The target is a glutaredoxin domain-containing protein from Rhabditida.

Target sequence: MNGGYMGVARQNGGYGYSYRSYIERQSRRYPVMIYTLVQCVPCNRAKHLLATTYPDVPSHYLELVGVEDWQRQLQADLHQMTGQVTFPYIFVCGDFIGGASNLFEMHKSGQLRQVLNNCMPRQ

Starting nanobody, numbered sequentially along the chain: QVKLEESGGGLVQAGGSLRLSCAASERTDSIEYMAWFRQAPGAEREFVAVIRWNGGKTYYADSVKGRFTISRDNAKVTVYLQMNNLKREDTAVYFCAVILSSSEGGIIILQTYWGQGTQVTVSS

A model of the two together, with the target as the first chain:
């Protein structure tokens, strides 16, 4: 993947900063949280599936252009936390599920709808 | 919704120059980056250049370094792409992109919005 990471790299944590707490907080805040690159084919496929088949589910994205040093640090932290080296990084109900192919497999099996139904807010 | 208006495309001979412009309106307080991407027929849309709105730092795809320059006018909320020494392989539809930030419950979100595209055709 020729992208990188964008965002908060030069803040207080630029000299050893970890995005682990940010990632954990973001992934638990929303039923679906996805770290993506701008114009990434598997990322676009995942977004399309969610938009067309799960419009009832709030999904949130951090879309990176992939050119800045802080982007490398964010992806390095994602890699360390998940074991995955490529975008997209997809979290469902706070749990890392993998990339686009993993999301599609959960969708095809019916598991994605079941998991989301269990973690959607009760109103 | 942010609006993007692109201009400056056209037909040019190889070795020539063009300057693209893209003006943003609405939600302009939220701009983090403005960028250019391009898509040749039958190909995936690819990154060309990006400028970080605050501070103006620029980045380029290897294929255009030294030939293309991205710049901005903060007052007009406009990004430019100066394309010099154009080659036939630069022929594509060029898309302006804006990456906006938003805060929802204290969480930062980055999302990309696209212009309609402007055609650049480089003839021999």
């Amino acid at each position: 993947m020729n992208g990188g990471y964008m965002g908060v790299a030069r803040q207080n944590g630029g000299y050893g900063y970890s995005y682990r707490s940010y990632i954990e907080r973001q992934s638990r805040r929303y039923p679906v949280m996805i770290y993506t690159l701008v114009q990434c084919v598997p990322c676009n496929r995942a977004k399309h599936l969610l938009a067309t088949t799960y419009p009832d589910v709030p999904s949130h994205y951090l879309e990176l252009v992939g050119v800045e040093d802080w982007q490398r640090q964010l992806q390095a932290d994602l890699h360390q936390m998940t074991g995955q080296v490529t975008f997209p990084y997809i979290f469902v109900c706070g749990d890392f599920i993998g990339g686009a192919s993993n999301l599609f497999e959960m969708h095809k099996s019916g598991q994605l709808r079941q998991v989301l139904n269990n973690c959607m807010p009760r109103q | 919704q942010v609006k993007l208006e692109e201009s400056g495309g056209g037909l040019v001979q190889a070795g020539g120059s063009l300057r693209l412009s893209c003006a943003a309106s609405e939600r302009t307080d939220s701009i983090e980056y403005m960028a250019w991407f391009r898509q040749a027929p039958g190909a995936e849309r690819e990154f060309v250049a990006v400028i970080r709105w605050n501070g103006g730092k620029t980045y380029y795809a290897d294929s255009v370094k030294g030939r293309f320059t991205i710049s901005r006018d903060n007052a007009k909320v406009t990004v430019y792409l100066q394309m010099n020494n154009l080659k036939r392989e630069d022929t594509a539809v060029y898309f302006c992109a804006v990456i906006l930030s938003s805060s929802e419950g204290g969480i930062i979100i980055l999302q990309t919005y696209w212009g309609q595209g402007t055609q650049v055709t480089v003839s021999s």

Every structure and binding outcome here is a computed prediction, and nothing was measured.

The first trial is Y59N, in the binder's CDR2. Y59 lies against the target's loop residues V67 and E68 and hydrogen-bonds to E68. In this model, Y59N appears to leave the binder much worse at binding the target. The variant cannot be placed reliably, so its contacts are unknown. Asparagine can still form hydrogen bonds, but it probably cannot cover the loop as a ring does. The starting sequence remains the working design.

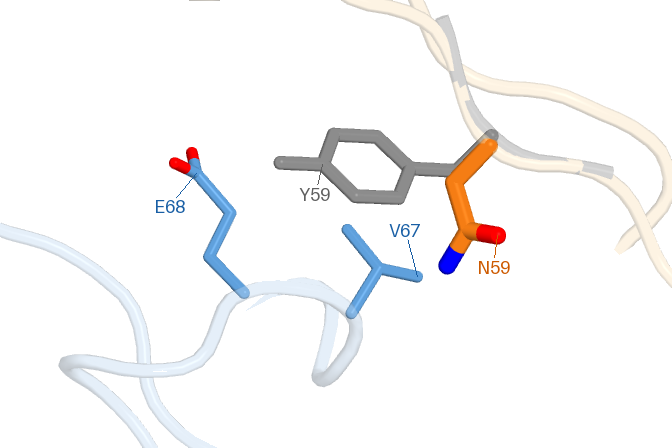
Y59N laid onto the earlier design's pose near V67 and E68, with the old side chain gray, the new one orange and target residues blue. Dashes in these pictures mark polar contacts in a single prediction; the text goes by what most predictions agree on, which may be fewer bonds.

Next comes L110E in CDR3. L110 rests on the target's L62 and pairs backbone to backbone with E63, both in a strand. The predicted takeaway for L110E is that binding deteriorates. No dependable pose emerges, but glutamate would trade a hydrophobic contact for a negative charge near the acidic E63, a plausible double cost. Leucine stays.

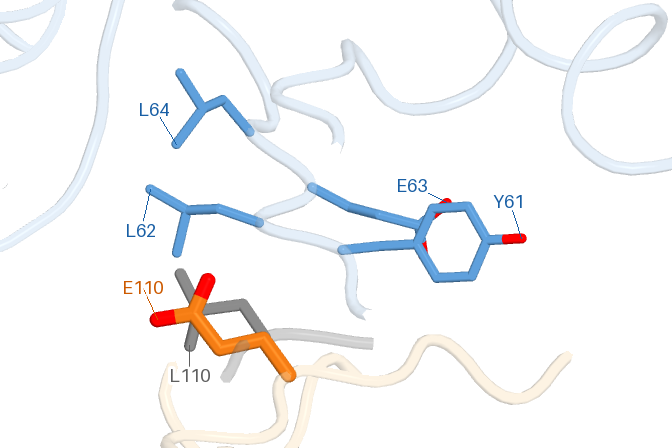
L110E laid onto the earlier design's pose, with target residues Y61 through L64.

The third trial is I108W, also in CDR3, where isoleucine makes backbone hydrogen bonds with the target's Y22 and Q26. The bottom line on I108W is improved predicted binding. Tryptophan keeps the Q26 bond, loses the one to Y22, and settles against the target's Y5, L62 and W70. Its broad ring likely buries hydrophobic surface that isoleucine left unused. W108 enters the working design.

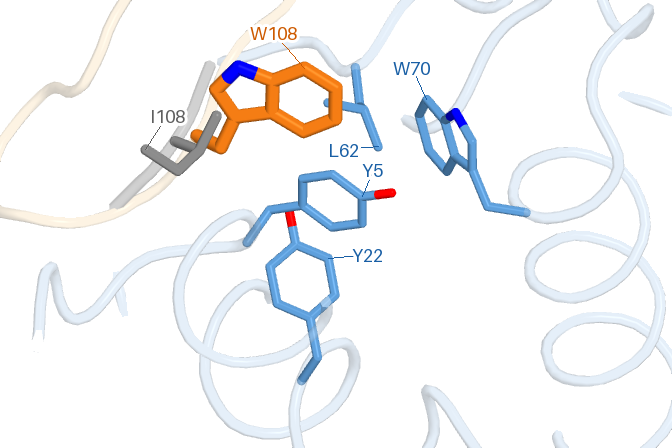
I108W with the target's Y5, Y22, L62 and W70.

W108Y changes the ring that now meets those three target residues and holds the Q26 backbone bond. In the prediction, W108Y makes binding weaker. Tyrosine touches the target's M6 and L62 and makes a backbone bond with Y22, but it misses Y5 and W70, and the binder's L110 loses a packing contact with E63. Aromatic character alone seems insufficient without tryptophan's reach, so W108 is retained.

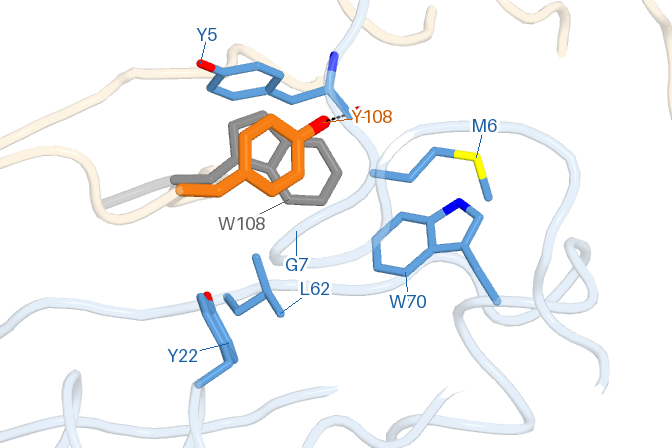
W108Y with the target's Y5, M6, G7, Y22, L62 and W70.

Y33F removes a hydroxyl in CDR1. In the working design, Y33 leans on the target's E68 and hydrogen-bonds to both E68 and Q71. Following Y33F, the modelled complex shows severely impaired binding. Phenylalanine touches V65 and E68 but makes neither bond. Elsewhere, the binder's R52 gains packing against E68, while its F47 loses V65 and V67 and its W108 loses L62. The hydroxyl may therefore help seat the whole binder, and Y33 stays.

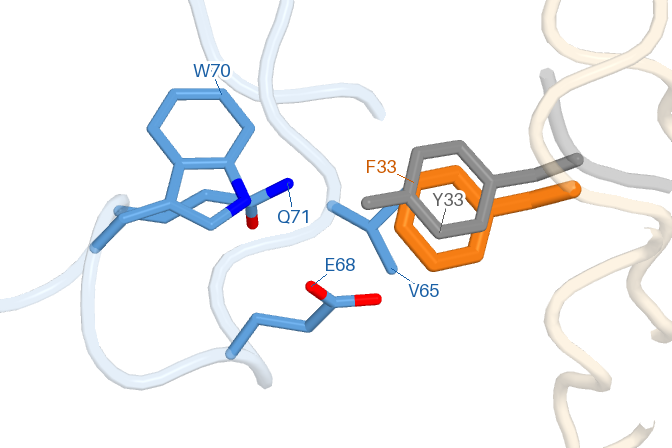
Y33F with the target's V65, E68, W70 and Q71.

T112Y falls at the end of CDR3. Threonine sits against the target's V38 and makes both side-chain and backbone hydrogen bonds with E63. Looking at T112Y, the computed verdict is strongly unfavorable. The prediction settles on no trustworthy arrangement, so crowding is only a guess: tyrosine may be too large for the space between V38 and E63. The working design keeps threonine.

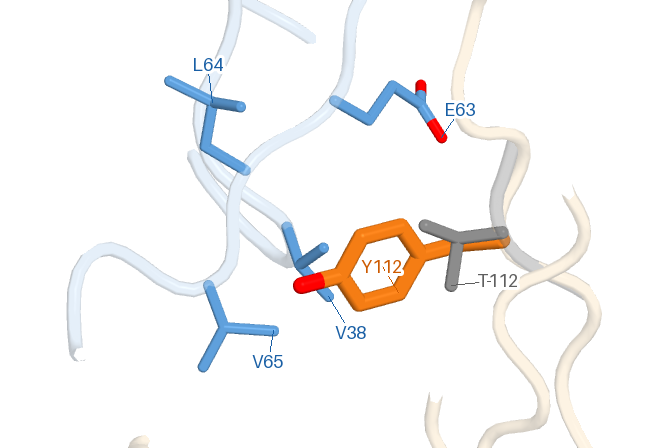
T112Y laid onto the earlier design's pose, with the target's V38, E63, L64 and V65.

The next replacement is E32Y in CDR1, where glutamate has no consistent partner on the target. In this model, E32Y appears to leave the binder better at binding. The tyrosine meets the target's helix residue W70, and the binder's neighboring Y33 gains contact with V65. The likely benefit is ring-to-ring packing, perhaps helped by removing a negative charge near the target's E68. Y32 joins W108 in the working design.

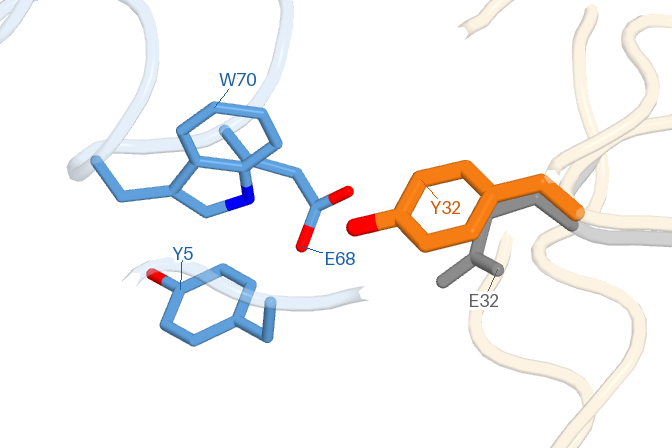
E32Y with the target's Y5, E68 and W70.

Y59F returns to CDR2. At this stage Y59 covers the target's V67 and E68 without its earlier hydrogen bond. Here the predicted takeaway for Y59F is that binding holds steady. Phenylalanine keeps both contacts. Read alongside Y59N, this suggests that the ring does the work at position 59, whereas position 33 also needs its hydroxyl. With no clear gain, Y59 remains.

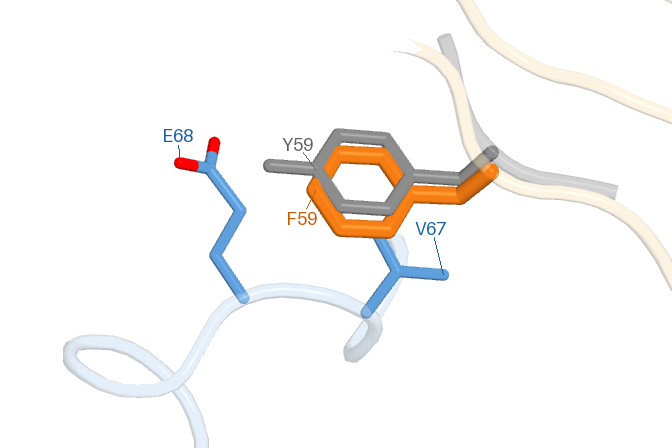
Y59F with the target's V67 and E68.

S101G removes a CDR3 side chain that has no lasting contact with the target. The bottom line on S101G is that modelled binding is essentially unaffected. Glycine finds no partner either, although other contacts shift. The binder's Y32 gains a hydrogen bond to E68, its W108 exchanges the target's M6 for Y22 and a backbone bond with Q26, and its G105 loses a backbone bond with R29. These changes may simply cancel. Serine is kept.

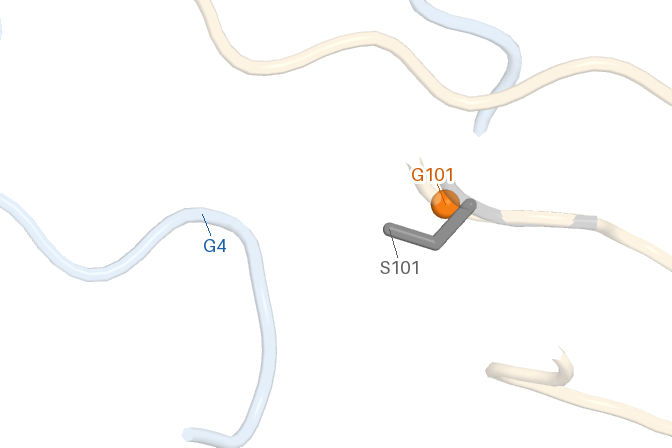
S101G with the target's G4.

Y32H puts a smaller, more polar ring in place of the tyrosine resting on the target's W70. The prediction is that Y32H makes binding far weaker. Histidine no longer engages W70 and only grazes E68. It probably offers too little hydrophobic surface to hold the tryptophan, and the working design is unchanged.

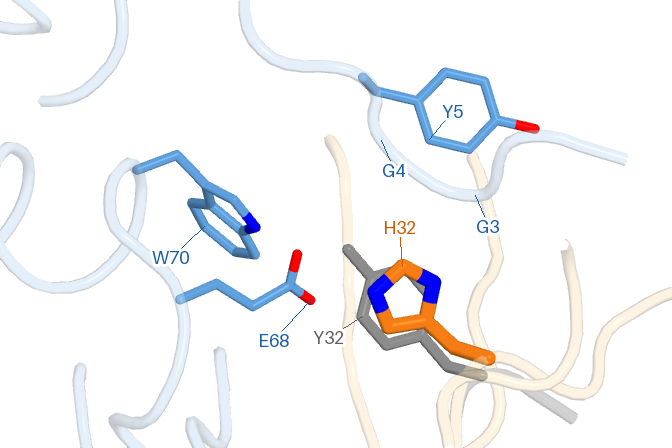
Y32H with the target's G3, G4, Y5, E68 and W70.

Y32L exchanges the same W70-facing tyrosine for an aliphatic side chain. Following Y32L, the computed complex shows greatly impaired binding. Leucine makes no persistent contact. The binder's CDR3 also loosens, with G105 losing its backbone bond to the target's R29, W108 losing M6 and I109 losing H60. Being hydrophobic is apparently not enough here, so Y32 stays.

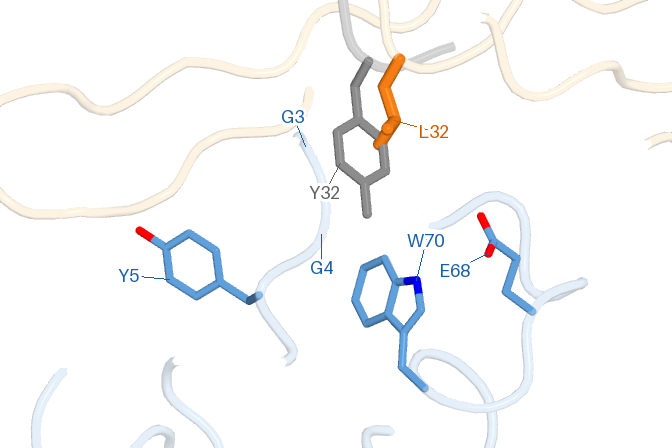
Y32L with the target's G3, G4, Y5, E68 and W70.

Y32I substitutes a side chain that branches next to the backbone, again for the ring touching the target's W70. The predicted verdict on Y32I is strongly unfavorable. There is no credible pose to inspect. Taken with glutamate, histidine and leucine, the result suggests that W70 is best met by a long, flat aromatic side chain. Tyrosine is retained.

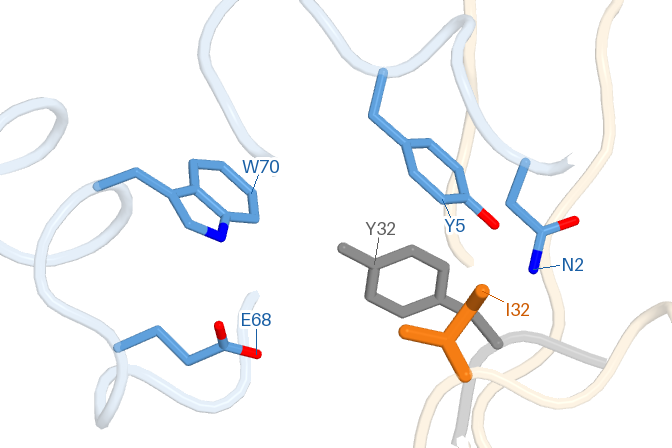
Y32I with the target's N2, Y5, E68 and W70.

T112V swaps a hydroxyl for a methyl group in the CDR3 threonine that contacts the target's V38 and hydrogen-bonds to E63. In this model, T112V appears to leave the binder better at binding. Valine keeps the V38 contact and the backbone bond, giving up the side-chain bond. The binder's E104 regains a backbone bond with Y30, while its R45 and L110 lose packing against Q39 and E63, respectively. The contacts do not fully explain the gain, but a compact nonpolar group may suit V38 while avoiding tyrosine's bulk. V112 is carried into the working design.

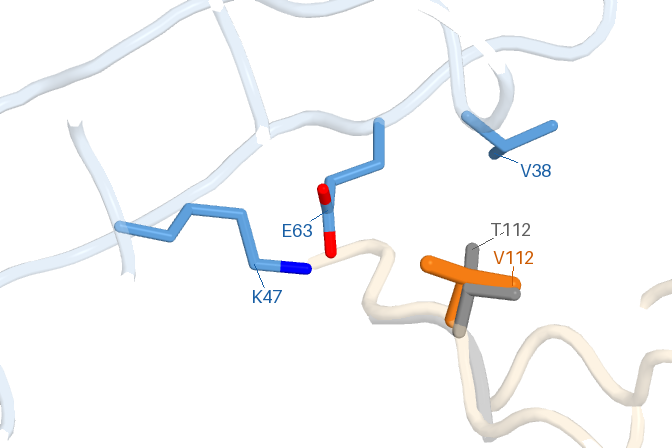
T112V with the target's V38, K47 and E63.

L110F enlarges the CDR3 leucine that lies on the target's L62 and now pairs with the backbones of both Y61 and E63. The takeaway for L110F is that predicted binding deteriorates sharply. Phenylalanine preserves those interactions and adds packing against E63 and W70, but the binder's E104 loses its hold on the target's Y30 and H60. The larger ring may push the loop out of position, so extra local contact can come at a cost elsewhere. L110 remains.

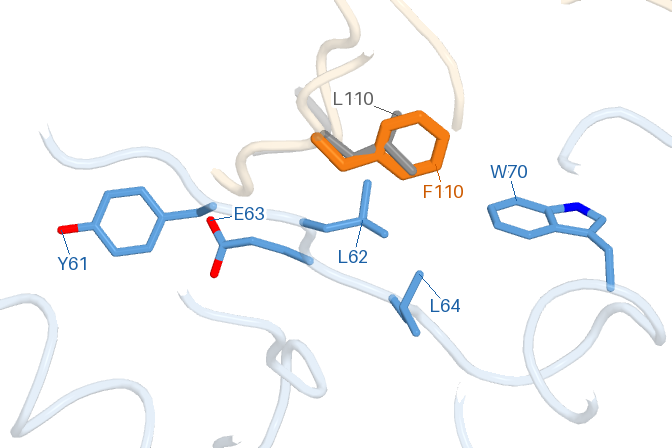
L110F with the target's Y61 through L64 and W70.

N54D introduces a negative charge in CDR2, where asparagine just brushes the target's M1. The bottom line on N54D is no appreciable change in computed binding. Aspartate has no regular partner, which suggests that this position is too peripheral for the charge to matter. The replacement is not adopted.

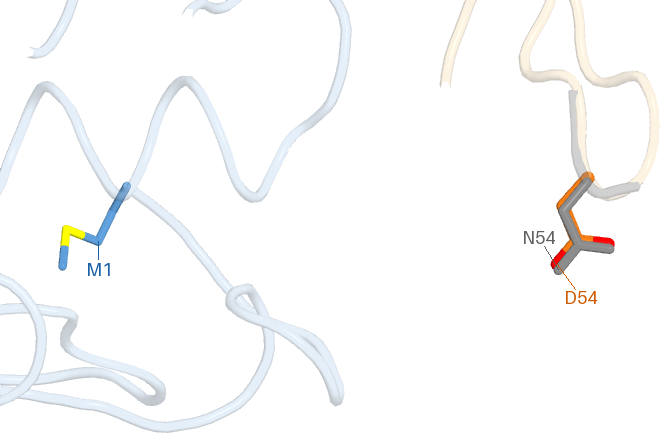
N54D with the target's M1.

S103T adds a methyl group to a CDR3 serine that makes no sustained contact with the target. According to the prediction, S103T makes binding no different. Threonine likewise stays unengaged, presumably leaving the added group nothing to bury. The working design keeps serine.

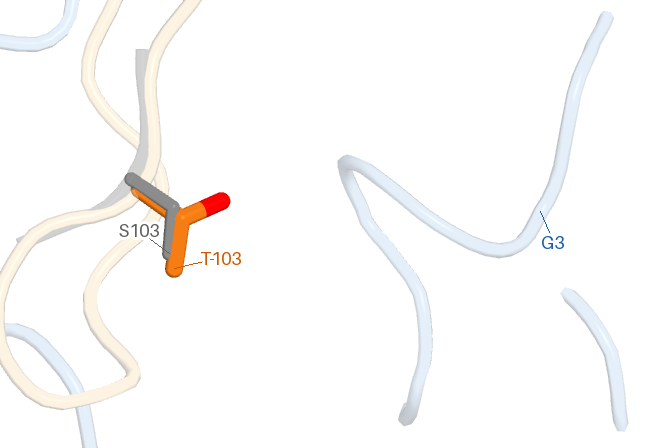
S103T with the target's G3.

The best design overall carries E32Y, I108W and T112V. It has a confidently modelled interface and is predicted to bind far better than the starting nanobody.

Final sequence: QVKLEESGGGLVQAGGSLRLSCAASERTDSIYYMAWFRQAPGAEREFVAVIRWNGGKTYYADSVKGRFTISRDNAKVTVYLQMNNLKREDTAVYFCAVILSSSEGGIWILQVYWGQGTQVTVSS

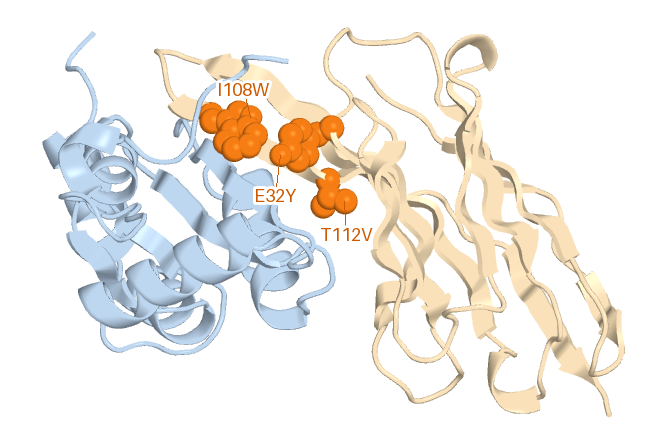
The whole final complex, with the target pale blue, the binder pale orange and side chains that differ from the start shown as orange spheres.

The predictions favor a binder that meets the target's W70 with large aromatic rings: tyrosine at binder position 32, and tryptophan at 108, which also covers the target's L62. At the target's V65–E68 loop, they favor a tyrosine at 33, whose hydroxyl bonds to E68 and Q71, and a ring at 59, where tyrosine and phenylalanine serve about equally. Along the target's Y61–E63 strand, they favor backbone pairing with modestly sized hydrophobic side chains, leucine at 110 and valine at 112.

Other binder contacts complete the modelled interface but were never varied. F37 and W114 meet the target's V38, while F47, V50 and I99 gather around V65. E104, G105, I107 and I109 engage the region of Q26, R29, Y30 and H60.

The predictions argue against smaller side chains at binder positions 32, 59 and 108, loss of the hydroxyl at 33, a negative charge at 110, and bulky rings at 110 or 112. Conservative replacements at 54, 101 and 103, which have little contact with the target, are expected to make little difference.